Researcher: The target is an endonuclease domain-containing protein from Alphaproteobacteria.

Target sequence: MPIRKPHKRARNLRKTMPEAERRLWVRLRNRQLGDFRFRRQHSIGPYIADFACIEAMLVIECDGEQHGFDAFRAHDAKRDAFLESEGWTVLRFWNREIHDNMDGVLETIHDAARKSVLFLRSKPDESGDEN

Starting minibinder: MVKFSELSEEDRKLILRAAKLYVLSRGPVEVSGPDGKPVRATSLDEAARLFYEYVLKNREKVERFLRRVAEDPNASDNQREVAREALKLLERLR

Modeller: All structures and outcomes here are computed predictions, unconfirmed by experiment.

Researcher: What does Leu16Lys/Arg40Lys do to the binder?

Modeller: It ranks far lower, with no reliable placement on the target. Leu16, in the first helix, lies against target Met57, while loop residue Arg40 forms a salt bridge with target Glu55. Lysine keeps the charge at 40 but adds one at a hydrophobic contact at 16, which may be the greater cost.

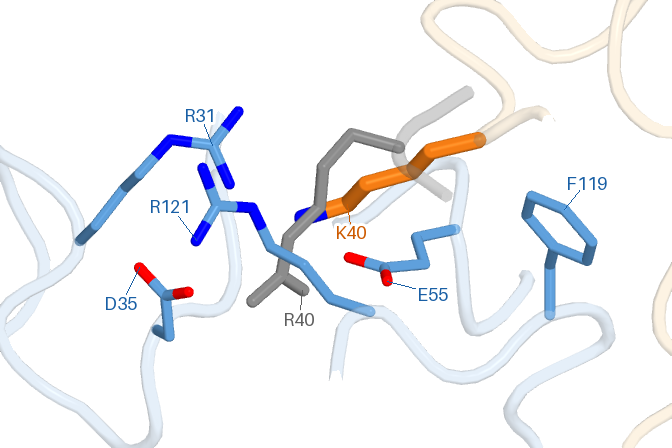
Arg40Lys near target Arg31 and Glu55, with the old side chain gray, the new orange and target residues blue. Only one of the repeated predictions is pictured each time, with dashes for its possible hydrogen bonds; the description keeps to bonds found in a majority of the models.

Researcher: And Ala19Asn/Lys20Val, in that same helix?

Modeller: Predicted to be very damaging, leaving the docking uncertain. Ala19 only grazes target Leu118, but Lys20 hydrogen-bonds to target Thr89 and the backbone of Ala56, Met57 and Gly87. Valine cannot make those bonds.

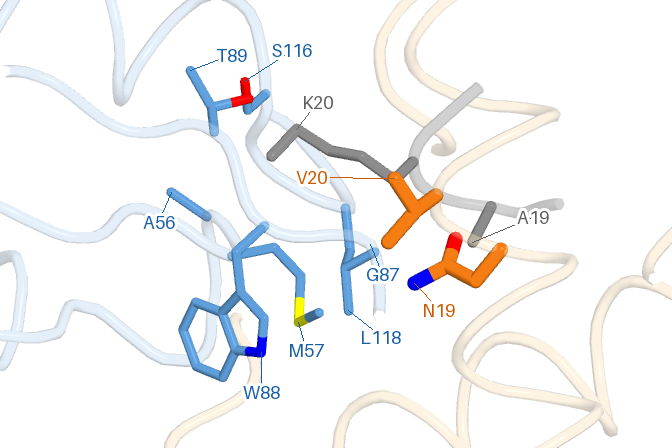
Ala19Asn/Lys20Val with target Met57, Gly87, Thr89 and Leu118.

Researcher: What about Tyr22Met/Ser32Pro/Tyr52Phe/Asn78Glu?

Modeller: Computed binding goes down sharply, and no dependable complex emerges. Neither tyrosine has a steady target contact, Ser32 brushes target Ser122, and Asn78 touches target Ser85. Proline could distort the binder's strand, but the mutations cannot be separated.

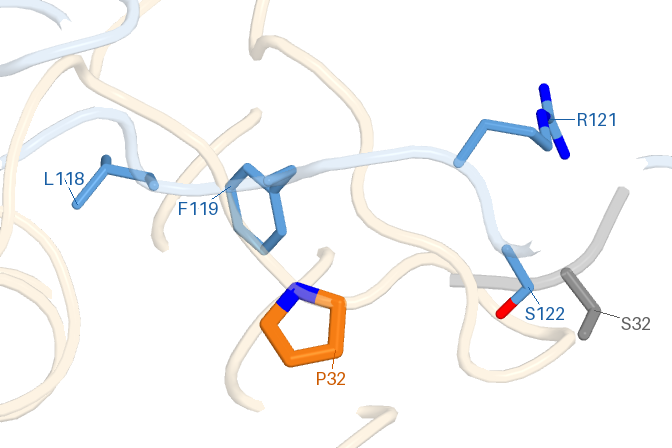
Ser32Pro overlaid on the earlier pose, near target Arg121 and Ser122.

Researcher: How does Val29Ala/Leu50Pro fare?

Modeller: Far lower in rank, without a trustworthy pose. Val29 in the binder's strand and Leu50 in its second helix both rest on target Phe119. Alanine offers that ring less surface, and proline probably disrupts the helix.

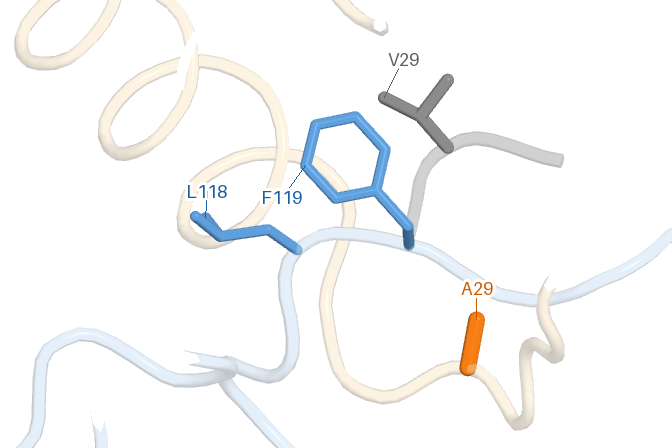
Val29Ala overlaid on the earlier pose, beside target Leu118 and Phe119.

Researcher: Next is Leu16Lys/Pro28Met.

Modeller: This step is predicted to be very damaging, with the binder's position unresolved. Lysine again replaces the leucine facing target Met57. Pro28 sits against target Val117 and Leu120 just before the binder's strand, where flexible methionine might hold the loop less firmly.

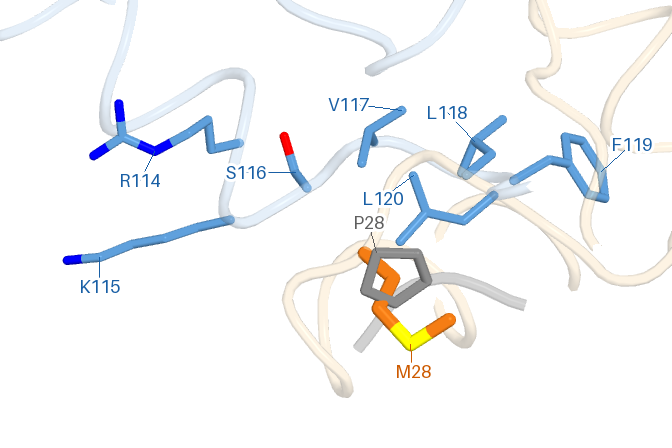
Pro28Met overlaid on the earlier pose, near target Val117 and Leu120.

Researcher: What happens with Val29Leu/Thr42Asp?

Modeller: Computed binding goes up greatly, making this the running best. Leu29 keeps valine's contact with target Phe119 and its backbone bonds to target Leu118 and Leu120. Loop residue Asp42 retains a backbone bond to target Arg39 and gains a salt bridge with target Arg31. That charge pairing plausibly helps, despite the nearby negative charge of target Glu55.

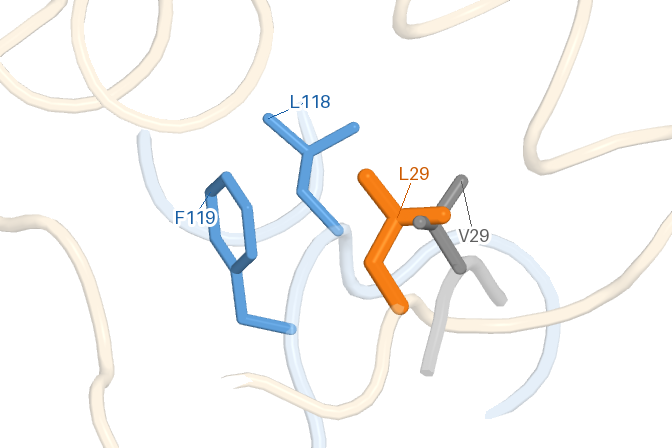
Val29Leu beside target Leu118 and Phe119.

Researcher: From there, Leu29Val/Glu30Lys/Arg40His/Phe65Gln?

Modeller: It ranks higher and becomes the running best. His40 trades arginine's salt bridge to target Glu55 for hydrogen bonds to target Arg31 and Asp35. The restored Val29 keeps the same contacts, Lys30 only skims the target, and position 65 still has no steady contact. Binder Val31 also gains backbone bonds to target Leu120 and Ser122, and Ser32 to target Arg121. This fuller strand pairing may explain the gain, though no single mutation can be credited.

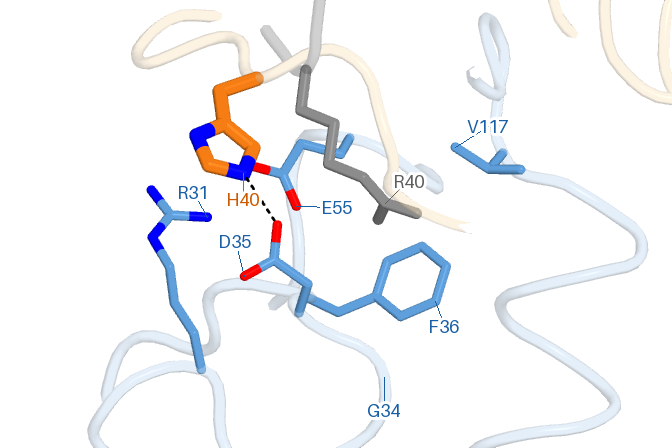
Arg40His among target Arg31, Asp35 and Glu55.

Researcher: And Pro38Ala/Phe51Leu?

Modeller: That ranks much lower, and the pose shifts. Loop residue Pro38 lies against target Asp35 and Phe36, whereas alanine meets target Arg121 and Ser122. Leu51 still touches target Phe119, but the backbone bonds from binder Val31 and Ser32 disappear. Proline's rigidity may help align that region.

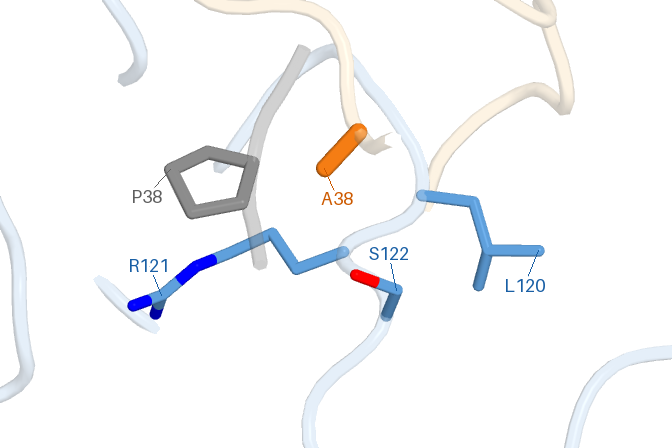
Pro38Ala near target Arg121 and Ser122, with the old binder overlaid on the new pose.

Researcher: What does Lys20Trp/Tyr54Trp give?

Modeller: A steep fall in computed binding, and no credible docking. Tyr54, in the second helix, touches target Phe119, where tryptophan may be too bulky. At 20, tryptophan, like valine, lacks the amino group that bonds to target Met57, Gly87 and Thr89.

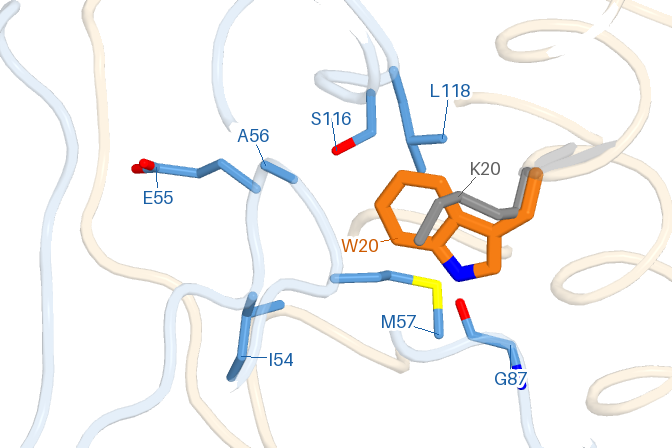
Lys20Trp overlaid on the earlier pose, near target Met57 and Gly87.

Researcher: How about Leu16Ile/His40Arg?

Modeller: It is predicted to be tolerated, ranking about level, so the running best stands. Isoleucine preserves the hydrophobic contact with target Met57. Arg40 forms a salt bridge with target Asp35 but sits near the positive target Arg31, effects that may offset each other.

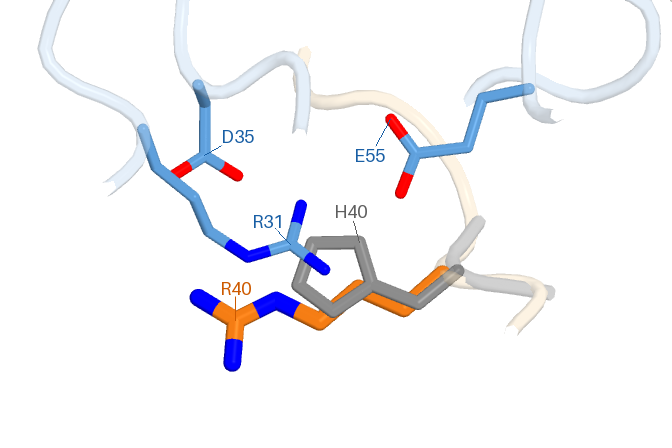
His40Arg with target Arg31, Asp35 and Glu55.

Researcher: And Leu16Phe/Leu50Val?

Modeller: This step ranks far lower. Phe16 contacts target Trp88 instead of Met57, and binder Lys20 and Leu24 lose touch with target Ser116, suggesting that the ring nudges the helix. Val50 still reaches target Phe119, though with a smaller side chain.

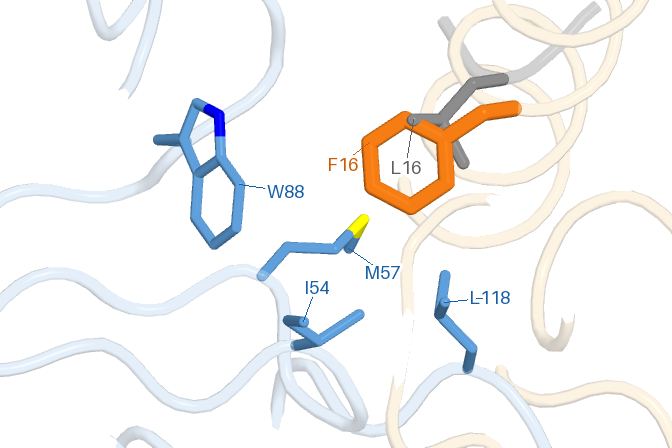
Leu16Phe near target Met57 and Trp88.

Researcher: What about Lys37Tyr/Ala41Leu, in the loop after the strand?

Modeller: The pair is predicted to be advantageous and is carried forward. Tyr37 keeps the backbone pairing with target Arg121 and adds contact with target Asp35. Where Ala41 hardly reaches the target, Leu41 rests against its Glu55 and bonds to it through the backbone. Binder Gly33 and Asp35 gain bonds to the backbone of target Lys123. Together these seem to outweigh binder Phe51 and Tyr54 leaving target Phe119, and His40 losing its bond to target Arg31.

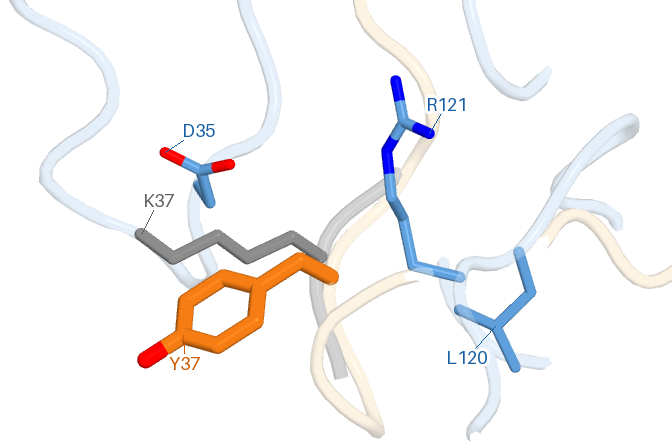
Lys37Tyr beside target Asp35 and Arg121.

Researcher: Next, Arg17Leu/Pro28Tyr?

Modeller: Computed binding goes down a long way. Leu17, in the first helix, still touches target Glu86 but loses arginine's hydrogen bond to the backbone of target Ser85. Tyr28 gives up proline's fit against target Val117 and Leu120 for glancing contacts. Either loss could matter.

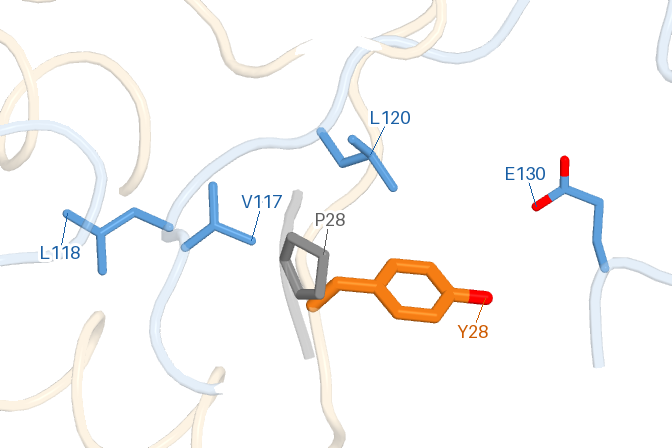
Pro28Tyr near target Val117, Leu120 and Glu130.

Researcher: What does Asp35Glu/Leu44Ile do?

Modeller: The rank is essentially unchanged, and the running best stays. Binder Glu35 keeps the loop's bond to the backbone of target Lys123. Ile44, in the second helix, covers target Ile54 and Trp88 as leucine does. Similar chemistry appears to suffice at both sites.

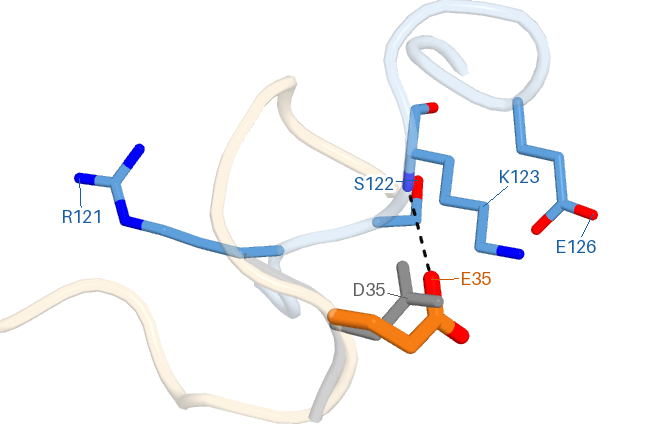
Binder Asp35Glu beside target Ser122 and Lys123.

Researcher: And Ala19Val/Leu50Tyr?

Modeller: Predicted to be severely damaging, with no settled placement. Both side chains grow, Ala19 near target Leu118 and Leu50 against target Phe119. Crowding is possible, but there are no reliable new contacts to show it.

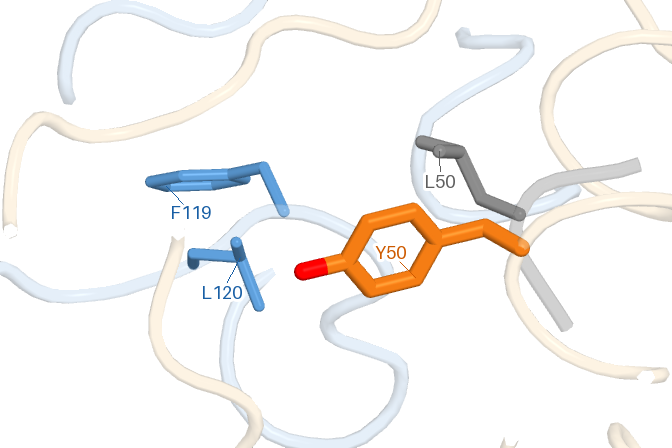
Leu50Tyr overlaid on the earlier pose, beside target Phe119 and Leu120.

Researcher: How does Gly36Asn/Lys61Asn fare?

Modeller: It ranks far lower, with a shifted pose. Gly36 pairs its backbone with target Arg121, whereas Asn36 leans on target Leu120 instead. Asn61, in the third helix, loses only faint contacts. Binder Leu16 and Arg17 also leave their partners. The loop may need glycine's backbone freedom.

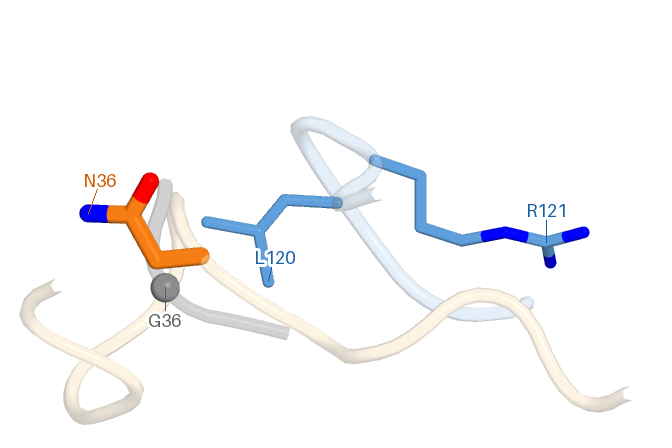
Gly36Asn near target Leu120 and Arg121.

Researcher: Which design comes out best overall?

Modeller: The one carrying Glu30Lys/Lys37Tyr/Arg40His/Ala41Leu/Thr42Asp/Phe65Gln. It ranks far higher than the start, with a confidently predicted interface.

Final sequence: MVKFSELSEEDRKLILRAAKLYVLSRGPVKVSGPDGYPVHLDSLDEAARLFYEYVLKNREKVERQLRRVAEDPNASDNQREVAREALKLLERLR

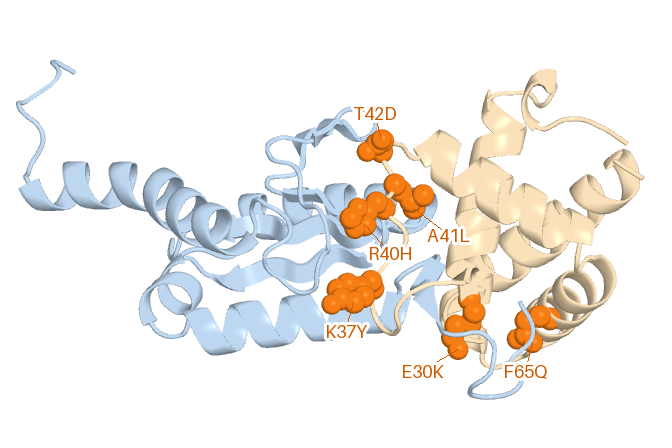
The final complex, target pale blue and binder pale orange, with side chains that differ from the start as orange spheres.

Researcher: What does this target want from a binder?

Modeller: The predictions favor backbone pairing along target Leu118 to Lys123, supplied by binder residues 29 to 39, with Pro28, Gly36 and Pro38 probably setting the shape. Target Phe119 suits aliphatic neighbors: valine or leucine at binder 29, and leucine at 50. Leucine or isoleucine fits at 16, against target Met57, and at 44, against target Ile54 and Trp88.

Among polar contacts, they favor binder Arg17 and Lys20 bonding to the target's backbone, histidine or arginine at 40, and aspartate at 42, which in the final design pairs with target Arg37. Binder Tyr37 and Leu41 are favored together.

They argue against charge or an aromatic ring at 16, larger residues at 19, replacing Lys20 or the loop's shaping residues, and proline in the strand or second helix. Because the mutations come in groups, each single-position preference remains an inference.